# Tuning a nanobody against a helix-turn-helix regulator

The target is a helix-turn-helix transcriptional regulator from Oceanospirillales, possibly a single domain of it.

Target sequence: MNEPTNVQIINDNAGQPAFAVVPYSEWLKLSAHASDEALIPHEVVEIMVNKNVSLLSAWRRFKKLTQAEMGQRLNTTQAAVAQLEAVGNTPHEATLHRWANALNVSVDALRED

Starting nanobody, numbered sequentially along the chain: QVQLQESGGGLVQAGGSLRLSCAASGSIFDEYQMGWYRQAPGKQRELVAAIVGRGLKYYANSVKGRFTISRDNAANTVYLQMNSLKPEDTAVYYCNVRVKGEGGDIVNYWGQGTQVTVSS

The predicted pose of the binder on its target:
Amino acid sequence: MNEPTNVQIINDNAGQPAFAVVPYSEWLKLSAHASDEALIPHEVVEIMVNKNVSLLSAWRRFKKLTQAEMGQRLNTTQAAVAQLEAVGNTPHEATLHRWANALNVSVDALRED
Amino acid sequence: QVQLQESGGGLVQAGGSLRLSCAASGSIFDEYQMGWYRQAPGKQRELVAAIVGRGLKYYANSVKGRFTISRDNAANTVYLQMNSLKPEDTAVYYCNVRVKGEGGDIVNYWGQGTQVTVSS
Repeated sequence: MNEPTNVQIINDNAGQPAFAVVPYSEWLKLSAHASDEALIPHEVVEIMVNKNVSLLSAWRRFKKLTQAEMGQRLNTTQAAVAQLEAVGNTPHEATLHRWANALNVSVDALRED
Repeated sequence: QVQLQESGGGLVQAGGSLRLSCAASGSIFDEYQMGWYRQAPGKQRELVAAIVGRGLKYYANSVKGRFTISRDNAANTVYLQMNSLKPEDTAVYYCNVRVKGEGGDIVNYWGQGTQVTVSS
């Protein structure tokens, strides 16, 4: 694992850490790793691959929810959940925010790109 | 429909590198997974790496950090760069493409495979 070896901390007026200064090459490594692994666990991607399902479906399965249970959280039907999470579907942003809230994840973790 | 042709296999010493290519011909309309599987003698075929959705990449734990999957959409080709090869990577490597069929079914296309042999 890459660990920063030359990180400078800059505190705010209350003495709390406000900024970290890292070498640019270390920042590039941290940014590349954080964008994928911090947002979307490898197990979620594994579900997508092994089950041939969308990112939304993979997250629901990772959280161990049925489509009916997800429907209850979203105040909709199981059939609507199935349609929204179908492979190739592109849900509207408002729908992604509702799913993010129901799954307790960042909306960015539900975007496929 | 879709025909897949692998290339780039061969014999290499441990620690070496190979780059596998899989060229797709025919009509690929709505693929959502492209990937590489491998099968060693006496073992079950296992997933090595895949590109899913709109570009999420998957790697088996045994190859993570050593293998890189990529695709060239203009050439209809998927690649597997294999670095730091080990004797346990010896297997037949198969290209796989999954597309959504007309009835919503998943259709799998497989290549014929390419042999990778890593000597100690």

All structures and outcomes here are computed predictions, and none has been tested by experiment.

## 1. Arginine 54 to tyrosine

Arg54, in the nanobody's CDR2, lies against the target's Glu112 and Asp113. The variant scores far below its parent, the starting design, and cannot be placed reliably on the target. This acidic patch probably favors a positive charge, which tyrosine lacks.

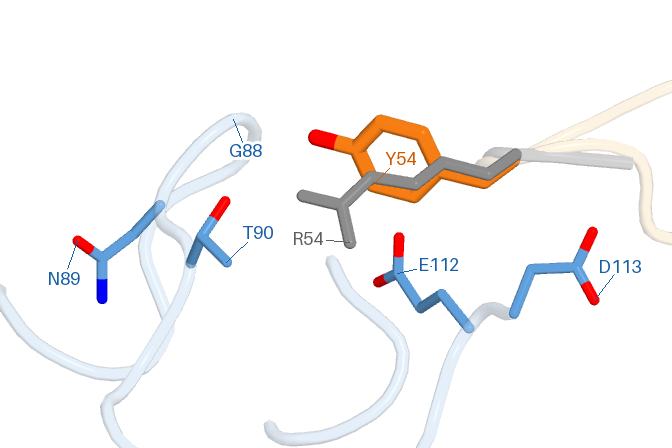
Arginine 54 to tyrosine, overlaid on the parent's pose near target Glu112 and Asp113, with the old side chain gray, the new one orange and target residues blue. Throughout, dashed lines are the polar contacts of just the one model drawn; the text follows the consensus of the predictions, so the two can differ.

## 2. Valine 52 to tyrosine

Val52 in CDR2 rests on the target's Met48 and Val49. The substitution is predicted to be severely damaging, leaving no convincing complex. A large ring may not fit where compact valine meets this hydrophobic helix face.

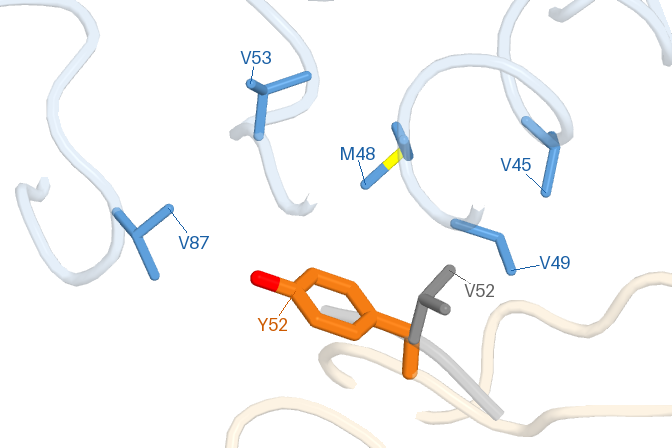
Valine 52 to tyrosine, overlaid on the parent's pose by target Met48 and Val49.

## 3. Leucine 56 to isoleucine, tyrosine 59 to glutamate, arginine 98 to tryptophan

In CDR2, Leu56 contacts the target's Ile40 and Met48, while Tyr59 grazes its His42. Arg98 in CDR3 hydrogen-bonds to the target's Asn52 and Val49 backbone.

The trio is predicted to be very harmful, and the docking becomes uncertain. Losing arginine's hydrogen bonds could matter, but the three effects cannot be separated.

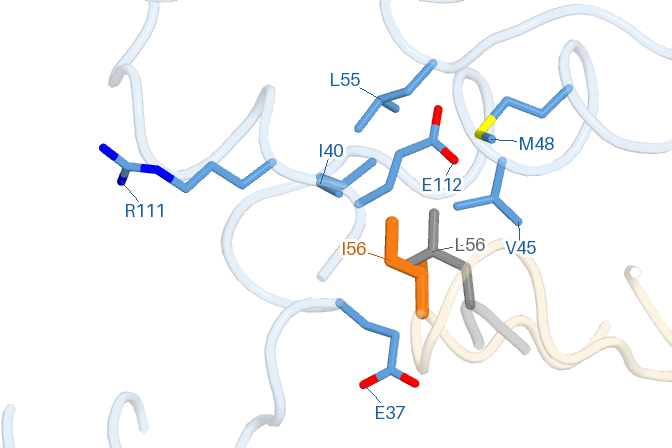
Leucine 56 to isoleucine, with target Ile40, Val45 and Met48.

## 4. Glycine 53 to proline, tyrosine 58 to methionine, tyrosine 59 to isoleucine

Within CDR2, Gly53 brushes the target's Glu112, Tyr58 covers its His42, Glu46 and Val49, and Tyr59 skims His42.

This variant falls far below the parent and has no dependable pose. Removing Tyr58's broad ring is a plausible cause, though it is not tested alone.

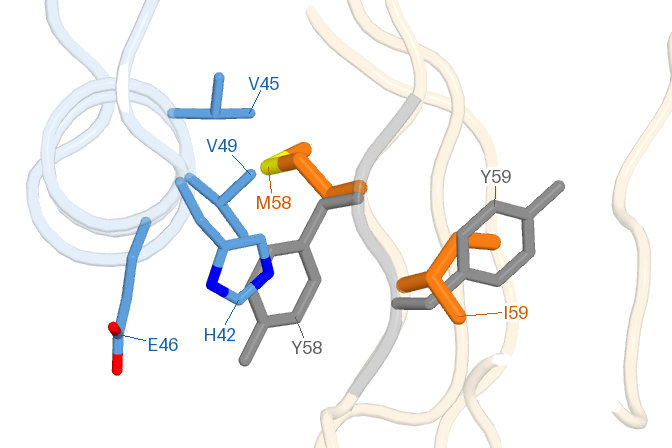
Tyrosine 58 to methionine and tyrosine 59 to isoleucine, overlaid on the parent's pose by target His42, Glu46 and Val49.

## 5. Tyrosine 32 to phenylalanine, glutamine 33 to lysine, glycine 53 to proline

In CDR1, Tyr32 touches the target's Val87 and Gln33 its Val49. Gly53 has only its faint contact with the target's Glu112.

The combination is predicted to be advantageous and becomes the parent. Phe32 stays on Val87, Lys33 hydrogen-bonds to the target's Asn52 and Val49 backbone, and Pro53 nestles against its Met48 and Glu112. Arg54 also reaches the target's Ile40, while Tyr58 leaves His42. The new bonds and packing may both contribute, and proline is evidently acceptable here despite variant 4.

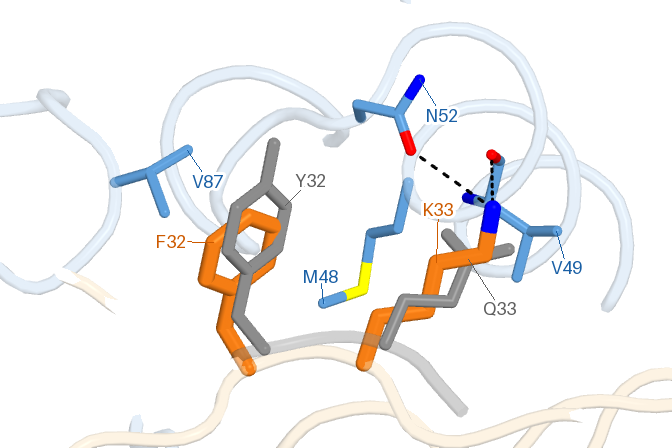
Tyrosine 32 to phenylalanine and glutamine 33 to lysine, with target Val49, Asn52 and Val87.

## 6. Phenylalanine 32 to tryptophan, proline 53 to asparagine, lysine 100 to glutamine

Phe32 sits on the target's Val87 and Pro53 on its Met48 and Glu112. Lys100 in CDR3 lightly touches the target loop from Val87 to Asn89.

The variant scores below the parent. Asn53 hydrogen-bonds to Glu112 and Gln100 to the Val87 backbone, but Trp32 finds no stable contact, position 53 leaves Met48, and Lys33 loses both hydrogen bonds. The gains apparently fail to cover the losses.

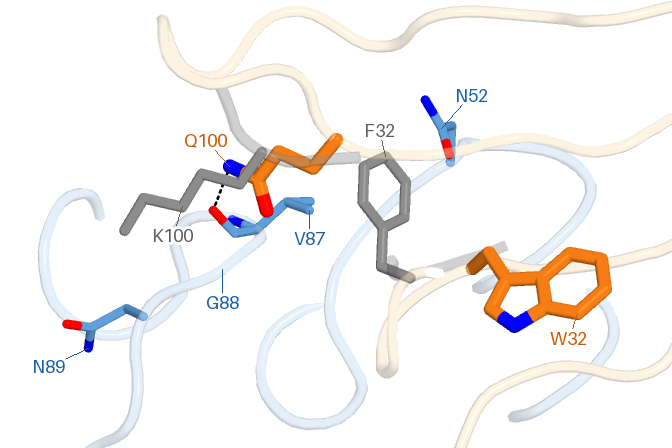
Lysine 100 to glutamine and phenylalanine 32 to tryptophan, near target Val87, Gly88 and Asn89.

## 7. Lysine 33 to arginine

Lys33 hydrogen-bonds to the target's Asn52 and Val49 backbone. Arginine is predicted to be harmful. It keeps both bonds and leans on Val49, but the nanobody's Ala50 loses contact with that valine. Perhaps the bulkier tip disturbs the neighboring packing.

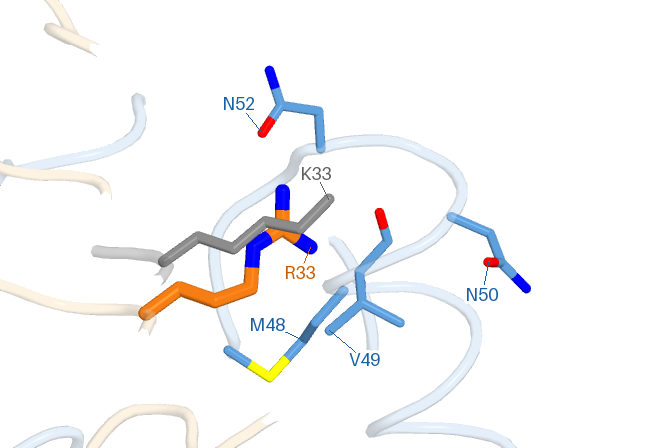
Lysine 33 to arginine, with target Val49 and Asn52.

## 8. Phenylalanine 32 to tryptophan, arginine 54 to isoleucine, arginine 98 to tyrosine

Phe32 contacts the target's Val87, and Arg98 bonds to its Asn52. In this parent, Arg54 forms a salt bridge with the target's Asp36, lies against Ile40 and Glu112, and hydrogen-bonds to the backbone of Asp108, Arg111 and Glu112.

These substitutions are predicted to be highly damaging, with no trustworthy pose. Isoleucine cannot supply arginine's side-chain bonds, making it the likeliest culprit, though the other two may contribute.

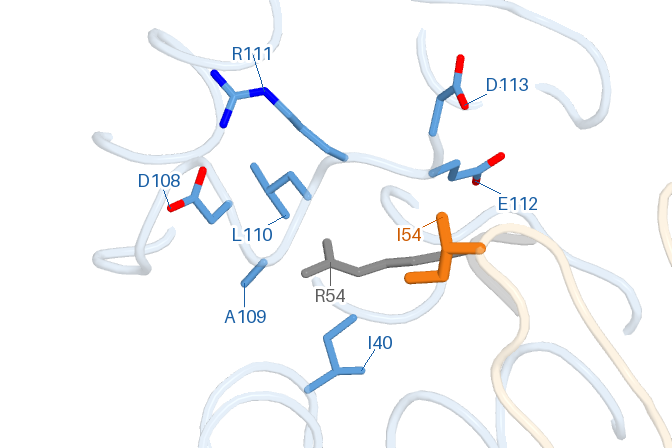
Arginine 54 to isoleucine, with target Ile40, Asp108, Arg111 and Glu112.

## 9. Glutamate 31 to alanine, proline 53 to serine, lysine 100 to leucine

Glu31 in CDR1 has no lasting target contact. Pro53 meets the target's Met48 and Glu112, and Lys100 skims its Val87 loop.

The set is predicted to be tolerated, scoring about level with the parent, which stays. Ala31 remains out of contact, Leu100 only grazes the loop, and Arg54 adds packing on the target's Arg111. Ser53 keeps Glu112 but gives up Met48, so that contact seems dispensable here.

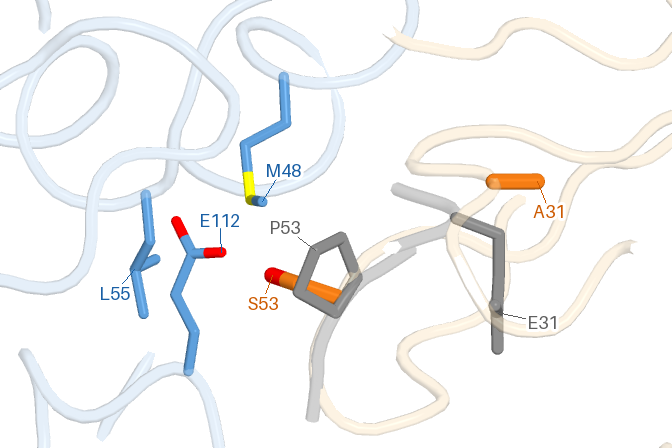
Proline 53 to serine and glutamate 31 to alanine, with target Met48 and Glu112.

## 10. Glycine 55 to asparagine

Gly55 in CDR2 makes no consistent contact with the target. The substitution is predicted to be helpful and is carried forward. Asn55 makes no steady contact either, so the interface offers no explanation. It might favor a useful loop shape.

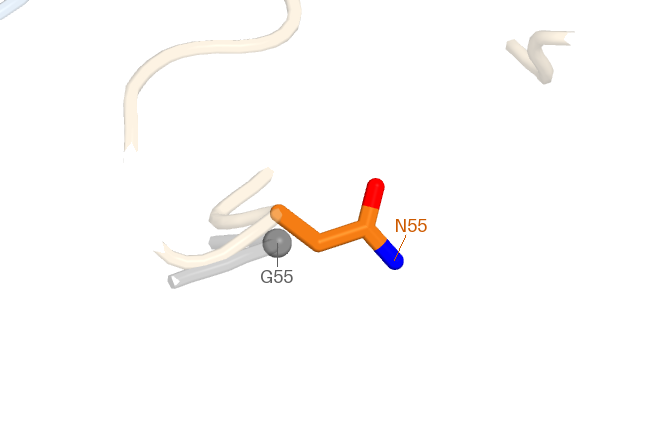
Glycine 55 to asparagine, with no target residue close enough to draw.

## 11. Proline 53 to glycine

Pro53 presses against the target's Met48 and Glu112. Restoring glycine scores far below the parent. Gly53 only brushes Glu112 and the nanobody shifts: Ala50 leaves the target's Val49, and Arg54 loses its Ile40 contact and Asp36 salt bridge.

Since serine was tolerated in variant 9, proline's ring is probably not essential. Glycine may leave the loop too flexible to hold Arg54 in place.

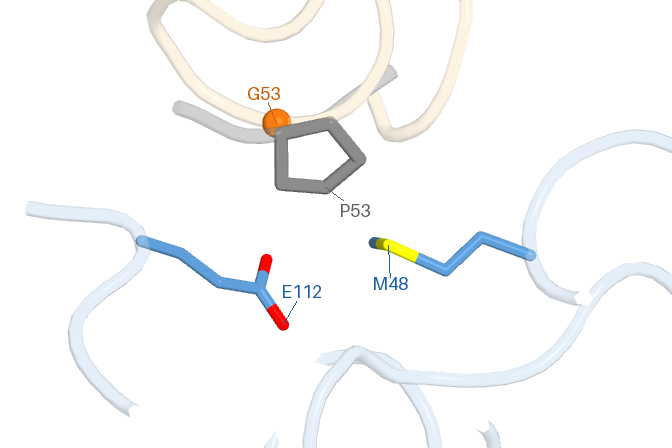
Proline 53 to glycine, with target Met48 and Glu112.

## 12. Lysine 100 to valine, isoleucine 106 to phenylalanine

In CDR3, Lys100 just reaches the target's Val87 and Gly88, while Ile106 has no regular contact. The pair scores above the parent and replaces it.

Val100 now packs against Val87, and Phe106 spans the target's Asn52 and Val87. Together they probably bury this exposed valine more fully, although their separate contributions are unknown.

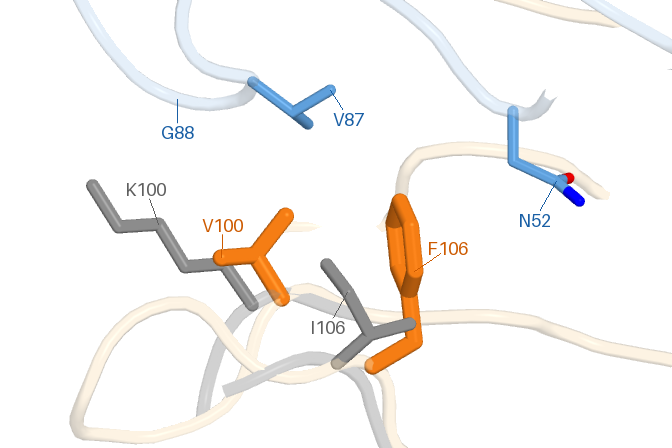
Isoleucine 106 to phenylalanine and lysine 100 to valine, with target Asn52, Val87 and Gly88.

## 13. Valine 52 to alanine, tyrosine 58 to arginine

Val52 contacts the target's Met48 and Val49, and Tyr58 its Glu46 and Val49. The changes are predicted to be very damaging, and no reliable pose emerges. Both reduce hydrophobic cover over Val49, likely outweighing any attraction between arginine and Glu46.

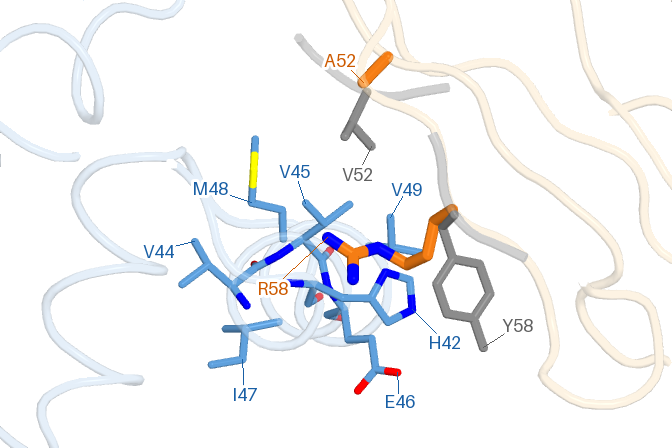
Tyrosine 58 to arginine and valine 52 to alanine, overlaid on the parent's pose by target Glu46, Met48 and Val49.

## 14. Arginine 54 to alanine, lysine 57 to methionine

Arg54 holds its network around the target's Asp36, Asp108, Arg111 and Glu112. Lys57 in CDR2 only skims the target's His42 and Val45.

The variant lands far below the parent, without a credible docked position. Losing arginine's charge and reach is the probable cause, consistent with variants 1 and 8.

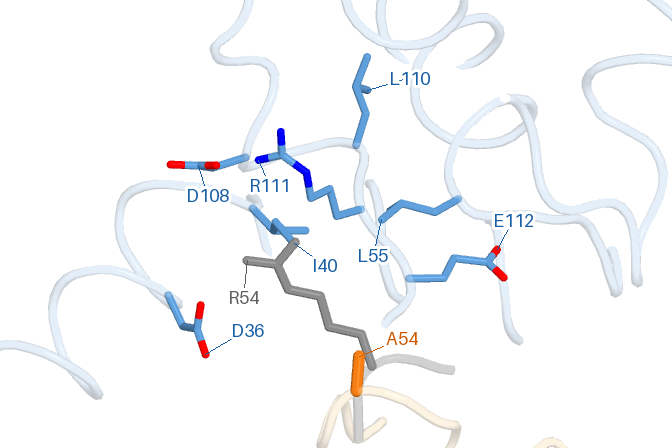
Arginine 54 to alanine, overlaid on the parent's pose by target Asp36, Asp108, Arg111 and Glu112.

## 15. Valine 52 to phenylalanine, proline 53 to phenylalanine, arginine 98 to asparagine

Val52 and Pro53 together cover the target's Met48, Val49 and Glu112. Arg98 by now scarcely touches the target's Asn52.

The prediction is strongly harmful, with the complex no longer well defined. Two adjacent rings may overcrowd the surface around Met48, echoing variant 2, though no substitution is isolated.

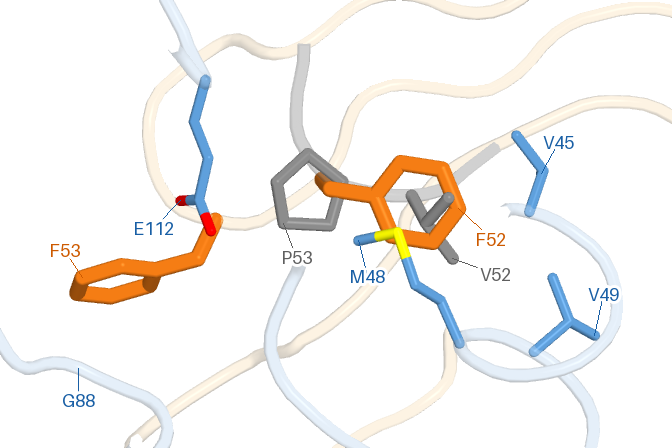
Valine 52 and proline 53 to phenylalanine, overlaid on the parent's pose by target Met48, Val49 and Glu112.

## 16. Lysine 57 to valine

Lys57 lightly contacts the target's His42 and Val45. Valine is predicted to be harmless but no better, so the parent stays. Val57 merely grazes Val45, suggesting that this position is peripheral and that variant 14 suffered mainly from losing Arg54.

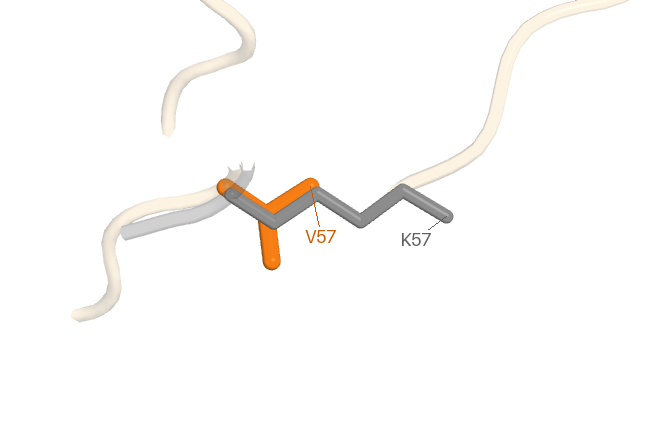
Lysine 57 to valine, with no target residue close enough to draw.

## What the target wants

The best design is variant 12, carrying Phe32, Lys33, Pro53, Asn55, Val100 and Phe106. It scores far above the start, and its interface is predicted with confidence.

Final sequence: QVQLQESGGGLVQAGGSLRLSCAASGSIFDEFKMGWYRQAPGKQRELVAAIVPRNLKYYANSVKGRFTISRDNAANTVYLQMNSLKPEDTAVYYCNVRVVGEGGDFVNYWGQGTQVTVSS

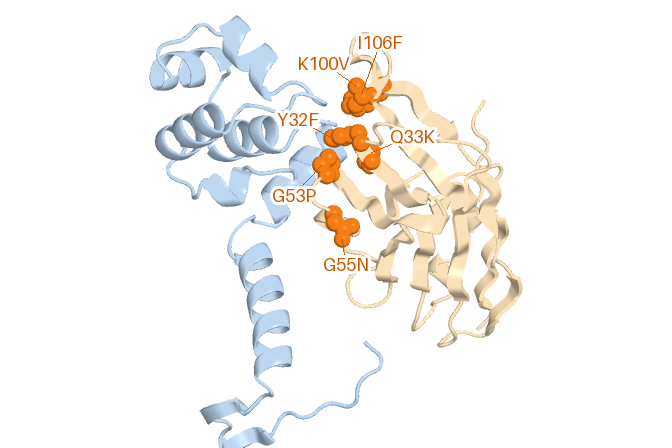
The final complex, with the target pale blue, the nanobody pale orange and side chains that differ from the start as orange spheres.

The predictions favor arginine at nanobody position 54, pairing with the target's Asp36 and bonding to the backbone near its C-terminus. Beside it they favor proline at 53, with serine tolerated, and asparagine at 55.

Across the target's Ile40 to Val49, they favor close hydrophobic packing from the nanobody's Ala50, Val52, Leu56 and Tyr58. Lysine suits position 33, bonding to the target's Asn52 and Val49 backbone, while framework Lys64 bonds to its His42. Around the target's Val87, the preferred side chains are nonpolar: Phe32, Val100 and Phe106.

The predictions argue against replacing Arg54, placing a large ring at 52, returning 53 to glycine or using arginine at 33. Replacing Tyr58 or Arg98, or putting tryptophan at 32, also looks risky, though those changes appear only in combinations.